# A minibinder against bis(5'-nucleosyl)-tetraphosphatase

The target is bis(5'-nucleosyl)-tetraphosphatase [asymmetrical] from Candidatus Jorgensenbacteria bacterium.

Target sequence: MQPSQHIKRQRSAGFILYRTVREGVLFLLLFHSGKYWNFPKGKIENEKENVWDTAIREIEEETGLTKQSLYFRRGFKTTEQYTFTERKQKITKHVTYFLAESKKTNIIISPREHRGYGWFTYREAIGFLKHKNARRNLKEAYDFIQKTGVRRRQDGSARERHHVRKSGAAHKPSTRPPSSRQRA

Starting binder, 65 residues: MDEKVEKVVKAVAEKFKKYGDVESLEEAARRLVSFFKDPLKKDPKVTTEFLEEMFDNYFKNMEEL

This is the structural model for those sequences.
Amino acid sequence: MQPSQHIKRQRSAGFILYRTVREGVLFLLLFHSGKYWNFPKGKIENEKENVWDTAIREIEEETGLTKQSLYFRRGFKTTEQYTFTERKQKITKHVTYFLAESKKTNIIISPREHRGYGWFTYREAIGFLKHKNARRNLKEAYDFIQKTGVRRRQDGSARERHHVRKSGAAHKPSTRPPSSRQRA
Amino acid sequence: MDEKVEKVVKAVAEKFKKYGDVESLEEAARRLVSFFKDPLKKDPKVTTEFLEEMFDNYFKNMEEL
């Protein structure tokens, strides 16, 4: 009998990406060709490349966003791990997500892997993410943003963007879910 | 906006009106359709099934929260 050679490890890294708008924050989700929403991520293929550099490279490949268009929230990291069996092989998958704010709205997706993308409020994104791990990761990111903030309630003396373009800000209307009444 | 898409949007929003006001549901449906450029625009039945699945999943998740 062979020893326990049936467990392989796969590692992926990616980002939870958000934008700040007048009404709050919007999160980027990619719609995978397998018909589910998820965060951008990719497999770690080079054992010598650290997780952070892999995450940045994968974001550039999957979204077209470059490092220069991102503000990294270095105090945030969340992880998930799960095991599944494929062809008699147990695979443990470990995913690390970092957090960054994007200055850009336009995304260039890979059409082979994704069929679309959207920027969603927290409530929308929670509703569309099928898997509880993804919803947990998003909640942790949202809580981190609210706690440490883009500091919109501070008068940040570093308001170097003094020419905030007045905008035809595309408002994101459907922010309030219909009431789900508790029946006691 | 494409008339076929607008008819689908209105019909789906009406179907789900127990979850919220119809106007807000219509706007959410329009946003969801706008995320797909190709296959959903050509077939009202496919677009209807997509929107219904998205709303079903969304409201199910909200009940669990």
């Amino acid at each position: 009998m062979q020893p326990s050679q049936h467990i392989k490890r796969q590692r992926s890294a990616g980002f939870i990406l958000y934008r700040t708008v007048r009404e709050g924050v919007l999160f980027l989700l990619l719609f995978h060709s397998g018909k589910y929403w998820n965060f951008p991520k990719g497999k770690i293929e080079n054992e010598k490349e650290n997780v952070w550099d892999t995450a940045i490279r994968e974001i550039e490949e999957e979204t077209g966003l470059t490092k220069q268009s991102l503000y990294f929230r270095r105090g945030f990291k969340t992880t998930e791990q799960y095991t599944f069996t494929e062809r008699k092989q147990k695979i443990t998958k470990h995913v690390t997500y970092f957090l960054a704010e994007s200055k850009k709205t336009n995304i260039i997706i890979s059409p082979r892997e994704h069929r679309g993308y959207g920027w969603f409020t927290y409530r929308e994104a929670i509703g569309f993410l099928k898997h509880k791990n993804a919803r947990r990761n998003l909640k942790e990111a949202y809580d981190f943003i609210q706690k440490t903030g883009v500091r919109r309630r501070q008068d940040g003396s570093a308001r170097e963007r003094h020419h905030v373009r007045k905008s035809g800000a595309a408002h994101k209307p459907s922010t309030r879910p219909p009431s789900s009444r508790q029946r006691a | 906006m494409d008339e076929k898409v607008e008819k689908v949007v209105k019909a789906v929003a009406e179907k789900f009106k127990k979850y919220g006001d119809v106007e807000s549901l219509e706007e959410a449906a329009r946003r969801l359709v706008s995320f797909f450029k190709d296959p959903l625009k050509k077939d009202p039945k496919v677009t209807t099934e997509f929107l219904e699945e998205m709303f079903d999943n969304y409201f199910k998740n909200m009940e669990e929260l």

Nothing here is measured at the bench: every structure and every effect on binding is a computed prediction.

## The binder's helices and the target surface around F128

Next to the starting design, the Y19F variant is predicted to bind about equally well. Position 19 lies in the binder's first helix and makes no steady target contact, with or without its hydroxyl. The pose shifts, and the binder's loop gains contacts with target I109, R115 and Y117, but these bring no net advantage. The starting design remains the best design so far.

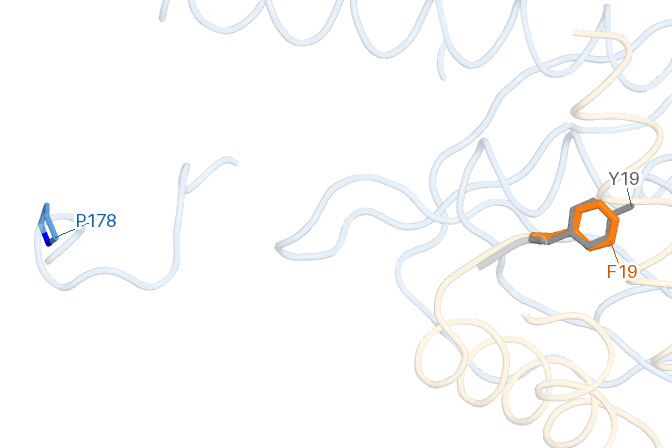
Y19F with target P178, showing the old side chain in gray, the new one in orange and the target in blue. In every panel, a dashed line is a polar contact in that particular model; some don't hold up in repeat predictions, and the text doesn't count them.

With Y58K in place, the binder plausibly binds worse in the model. Y58, in the fourth helix, lays its ring against target G127 and F128, whereas the lysine variant has no reliably predicted pose. Glycine leaves the backbone exposed for a flat ring to rest on, and a flexible, charged chain is probably a poor substitute. Y58 stays.

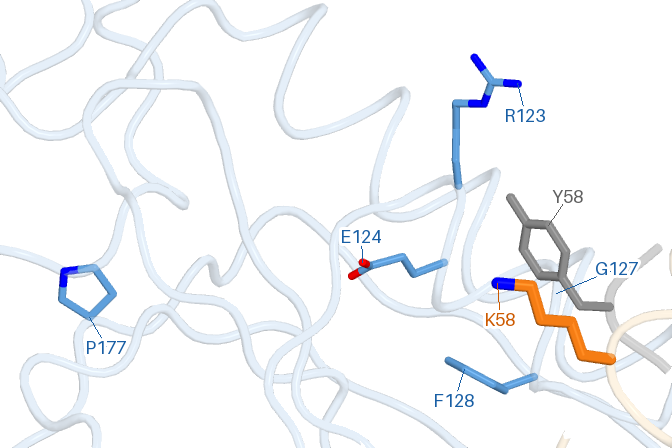
Y58K with target R123, E124, G127 and F128.

Carrying L32A, the binder is predicted to be weaker than the best design so far. L32 reaches from the second helix to target F128, and with alanine the model cannot place the binder with confidence. A lone methyl group probably falls short of the target's ring, leaving a gap in the hydrophobic packing. Leucine is retained.

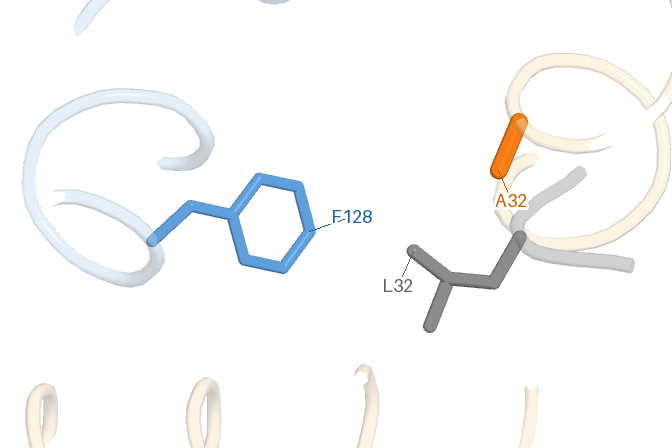
L32A with target F128.

One would expect the E27R variant to bind about as tightly as the best design so far. This position is also in the second helix, but neither glutamate nor arginine holds a contact with the target, which may be why a full charge reversal matters so little. The change is not adopted.

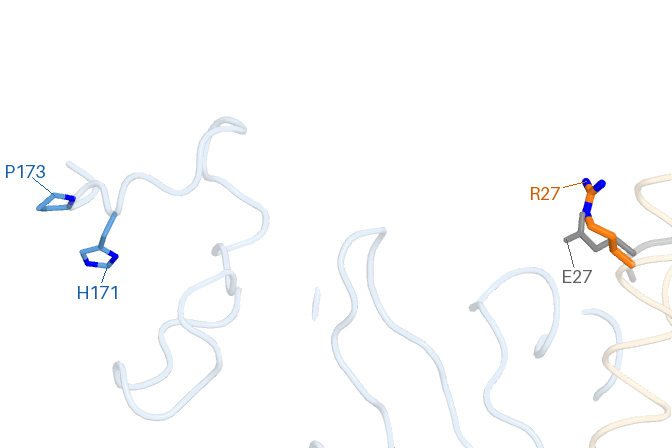
E27R with target H171 and P173.

The variant combining E27N and M62R is predicted to bind worse than the best design so far. E27 has no target partner to lose, while M62, in the fourth helix, lies against target R123 and I126. The new complex is too uncertain for its contacts to be read. Placing a positive charge beside R123 makes M62R the likelier cause, but this pair cannot separate the two changes. Both are dropped.

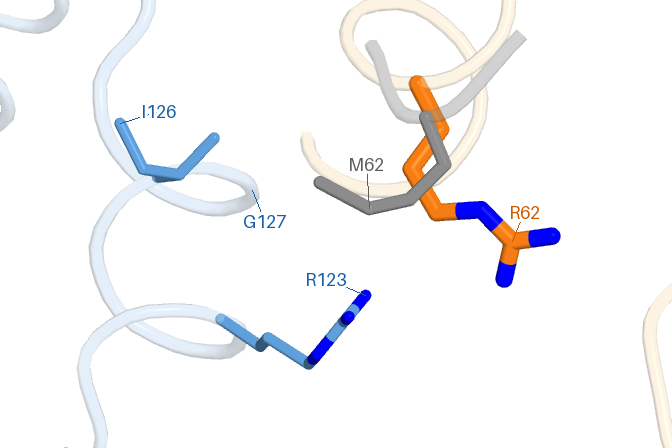
M62R with target R123, I126 and G127.

With N61E, the computed binding is weaker. N61, in the fourth helix, hydrogen-bonds to the backbone of target G127 and L129, where a target helix ends. The glutamate variant yields no dependable pose. An asparagine amide can donate hydrogen bonds to the free carbonyls at such a helix end, whereas glutamate is longer, normally cannot donate, and would probably be repelled. N61 stays.

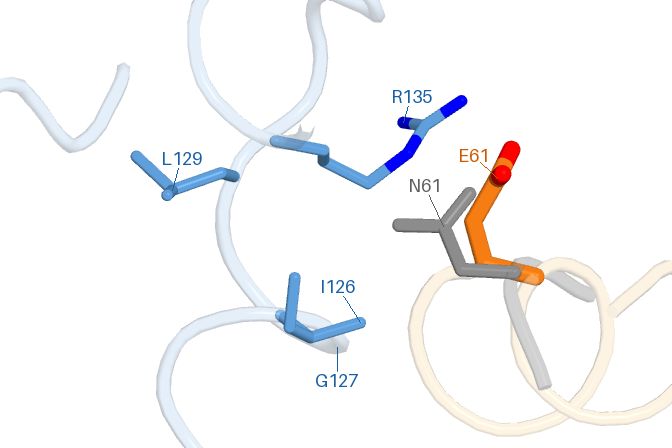
N61E, with the variant laid onto the earlier design's pose beside target I126, G127, L129 and R135.

Carrying M54Q, the binder is predicted to be far stronger than the best design so far. M54, in the fourth helix, only packs against target F128. Glutamine keeps that contact and adds a hydrogen bond to target W37, while binder F35 gains a backbone hydrogen bond with target Y117. Glutamine is close to methionine in size, so it can plausibly fill the same space while offering an acceptor to the tryptophan's ring NH. This variant becomes the best design so far.

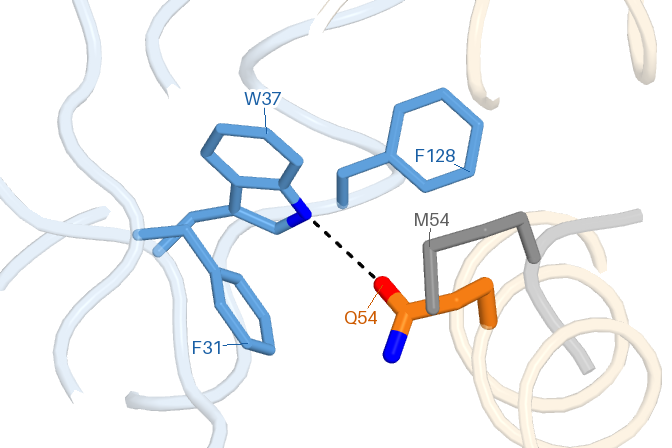
M54Q with target F31, W37 and F128.

## The loop along the target's strand, and the contact at I126

One would expect F35Y, added to the Q54 design, to bind more weakly. F35 sits in the loop after the second helix, nestling against target W37, Y117, G118 and F120 and pairing its backbone with Y117. Tyrosine preserves all of this and adds a hydrogen bond to the backbone of target W119, yet the pose shifts. The contacts alone do not explain the loss, though accommodating the hydroxyl may cost more than its bond returns. F35 is kept.

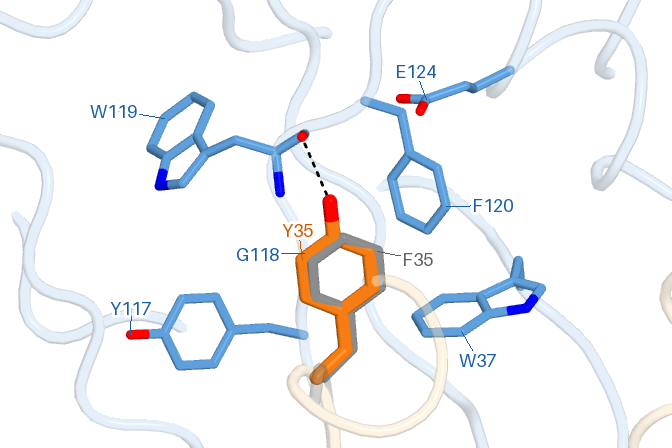
F35Y with target W37, Y117, G118, W119, F120 and E124.

Next to the best design so far, M62R alone is predicted to bind far worse. Methionine here rests on target I126; arginine finds no lasting partner, and the binder moves. Trading a hydrophobic contact for a positive charge near target R123 is a likely reason, and it also fits the earlier result with E27N. M62 stays.

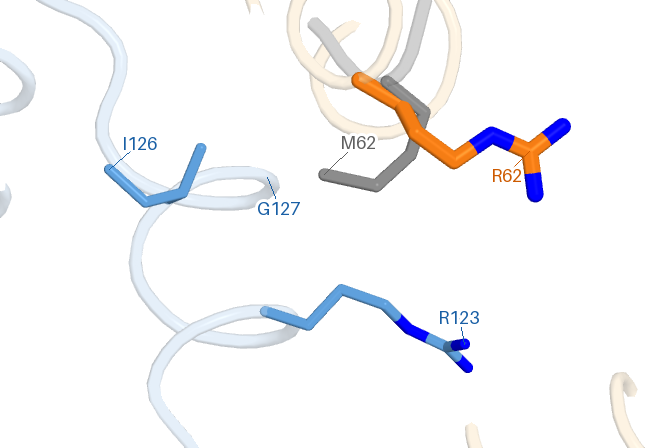
M62R with target R123, I126 and G127.

With F36M in place, the binder plausibly binds better in the model. In the binder's loop, F36 touches target F31, W37 and G116, while methionine touches only the two aromatic residues. The pose adjusts: binder K37 gains packing against target I109 and a backbone hydrogen bond with R115, and binder L65 leaves I126. A flexible hydrophobic chain may let the loop settle against the strand more easily than a rigid ring does. M36 joins Q54 in the best design so far.

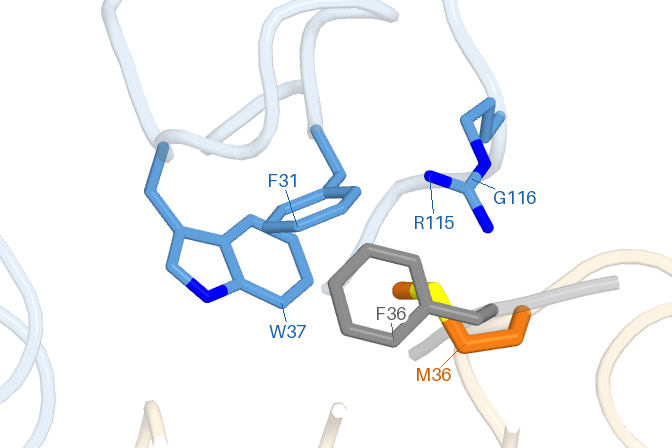
F36M with target F31, W37, R115 and G116.

## The first two helices and the loop beside R115

Carrying F16I and L25H, the binder is predicted to be weaker than the best design so far. Position 16, in the first helix, has no steady target contact before or after. L25, in the second, only grazes target P178, and histidine holds no contact.

The pose changes nonetheless. Binder A28, R31 and L32 gain packing against target E124, F120 and W37, respectively. However, binder R31 loses its hydrogen bond to the target W119 backbone, and F35 loses both its packing on W37 and its backbone bond to Y117. Altered packing within the binder may be responsible, but neither change can be singled out, and neither is kept.

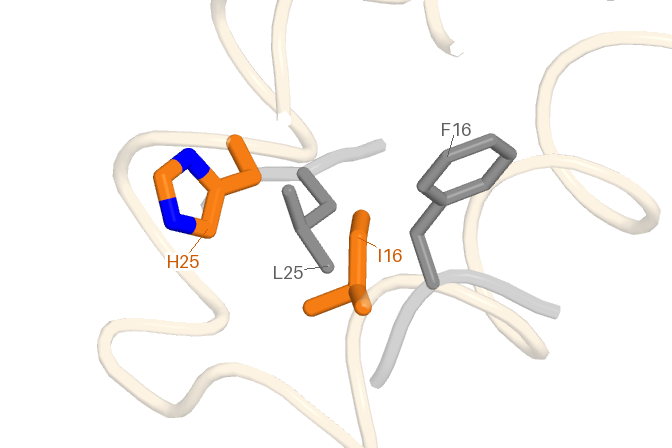
L25H and F16I, with the old binder laid onto the new pose and no target residue close enough to be drawn.

One would expect the variant with E23K and K37D to bind more tightly than the best design so far. Position 23, in the second helix, stays clear of the target. Binder K37, in the loop, touches target I109 and R115 and bonds to the R115 backbone. Aspartate gives up I109, keeps both R115 contacts and adds a salt bridge to that arginine, replacing like charges with opposite ones.

As the pose shifts, binder F35 leaves target W37, G118 and F120, while A28, R31 and L32 gain the same contacts as in the previous variant. Since that variant fared worse, the salt bridge is the more appealing explanation, although K37D is not tested alone. Both changes enter the best design so far.

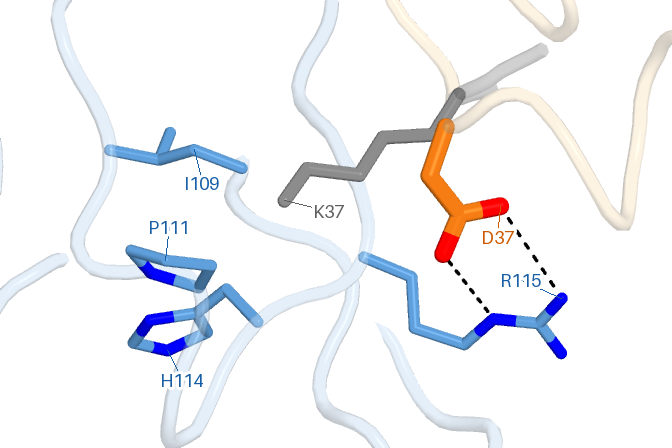
K37D with target I109, P111, H114 and R115.

## Position 35 and the margins of the interface

Next to this updated design, the variant with E27R and F35Y is predicted to bind far worse. Position 27 again has no steady partner. F35 now touches only target Y117, through packing and a backbone bond, whereas tyrosine also reaches G118 and F120 and hydrogen-bonds to the W119 backbone. Elsewhere, binder A28 parts from target E124, and binder F55 from F128. Earlier single changes cast more suspicion on F35Y, but this pair does not isolate it. Neither is adopted.

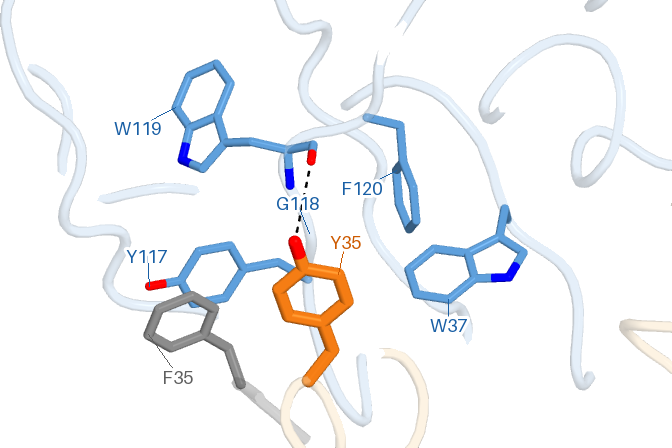
F35Y with target W37, Y117, G118, W119 and F120.

With F35Y alone on the same design, the computed binding is also far weaker, so E27R is not needed for the loss. Tyrosine again reaches target G118, F120 and the W119 backbone. The binder shifts, bringing its E53 and N57 to target K130 and its N61 to R135, but A28, R31 and L32 lose their packing on target E124, F120 and W37. The longer side chain seems to gain its hydrogen bond at the expense of the second helix's fit. F35 stays.

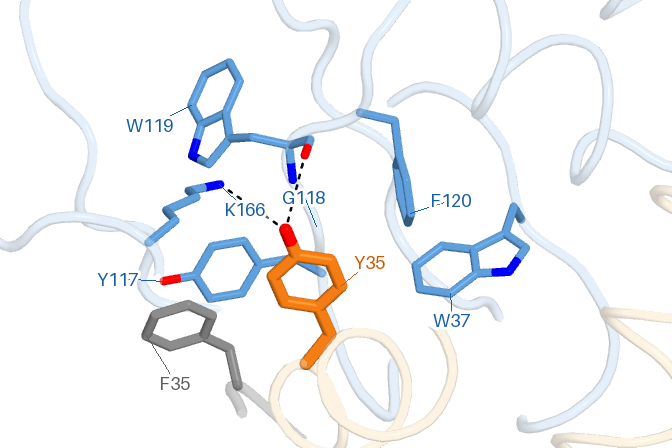
F35Y with target W37, Y117, G118, W119, F120 and K166.

Carrying K18D and F35Y, the binder is predicted to bind much like the best design so far. Position 18, in the first helix, holds no target contact as either residue. This time Y35 meets only target Y117, just as phenylalanine does. Binder Y58 gains a hydrogen bond to the target R123 backbone, while Q54 and F55 lose F128 and N61 loses its bond to L129.

Tyrosine may therefore be costly only when it pushes toward W119. The contacts do not explain why it behaves differently alongside K18D. The pair is not carried forward.

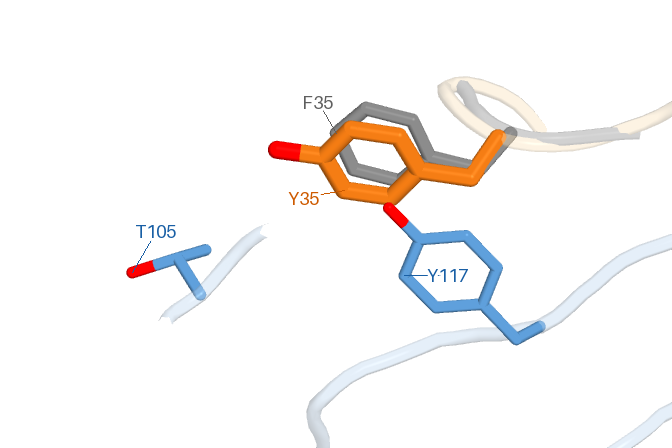
F35Y with target T105 and Y117.

One would expect the N57D variant to bind about as tightly as the best design so far. N57, in the fourth helix, bonds to the target G127 backbone in the starting design but now only brushes G127 and K130. Aspartate makes no steady contact, despite the nearby lysine. Binder Y58 gains a bond to the target R123 backbone and L65 meets R135, while Q54 and F55 lose F128 and N61 loses L129. These exchanges appear to balance, and N57 is retained.

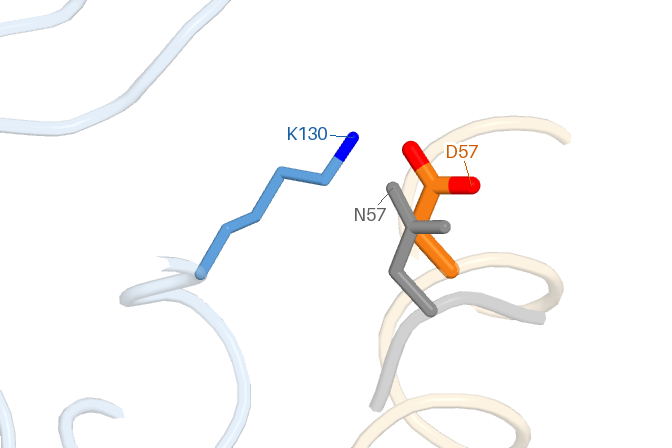
N57D with target K130.

## The complete interface

The best design overall carries E23K, F36M, K37D and M54Q. It is predicted to bind far better than the starting design, with a confidently modelled interface.

Final binder: MDEKVEKVVKAVAEKFKKYGDVKSLEEAARRLVSFMDDPLKKDPKVTTEFLEEQFDNYFKNMEEL

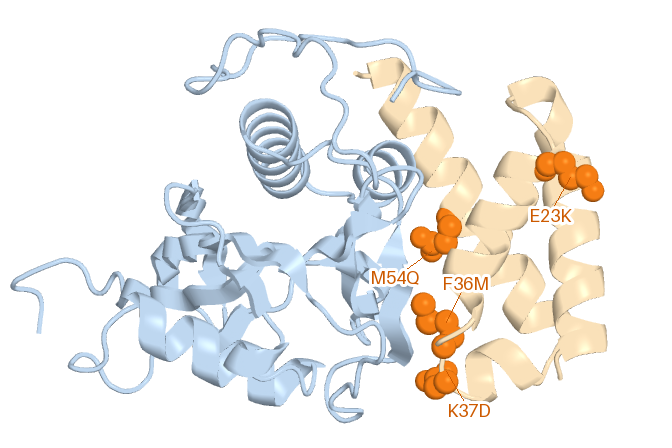
The whole final complex, with the target in pale blue, the binder in pale orange and the side chains that differ from the start as orange spheres.

The predictions favor hydrophobic packing around target F128 and I126, edged by well-placed polar groups. Binder position 32 needs the reach of a leucine, 58 suits an aromatic ring against target G127 and F128, and 62 suits a nonpolar chain against I126. Glutamine at 54, which touches F128 and hydrogen-bonds to target W37, gives the largest predicted gain. Asparagine at 61 suits the backbone of target G127 and L129.

Along the target's strand, the models favor a loop that bonds backbone to backbone with R115 and Y117. It carries phenylalanine at 35, flexible methionine at 36 against target F31 and W37, and aspartate at 37 opposite R115, the last supported only together with E23K. Binder R31 also keeps a salt bridge to target E124, though its importance is untested.

The predictions argue against alanine at 32, positive charges at 58 or 62, glutamate at 61, the F16I and L25H pair, and tyrosine at 35 when it reaches toward target W119. The single changes at 19, 27 and 57 make little computed difference. An extra hydrogen bond appears most useful here when the surrounding packing can stay in place.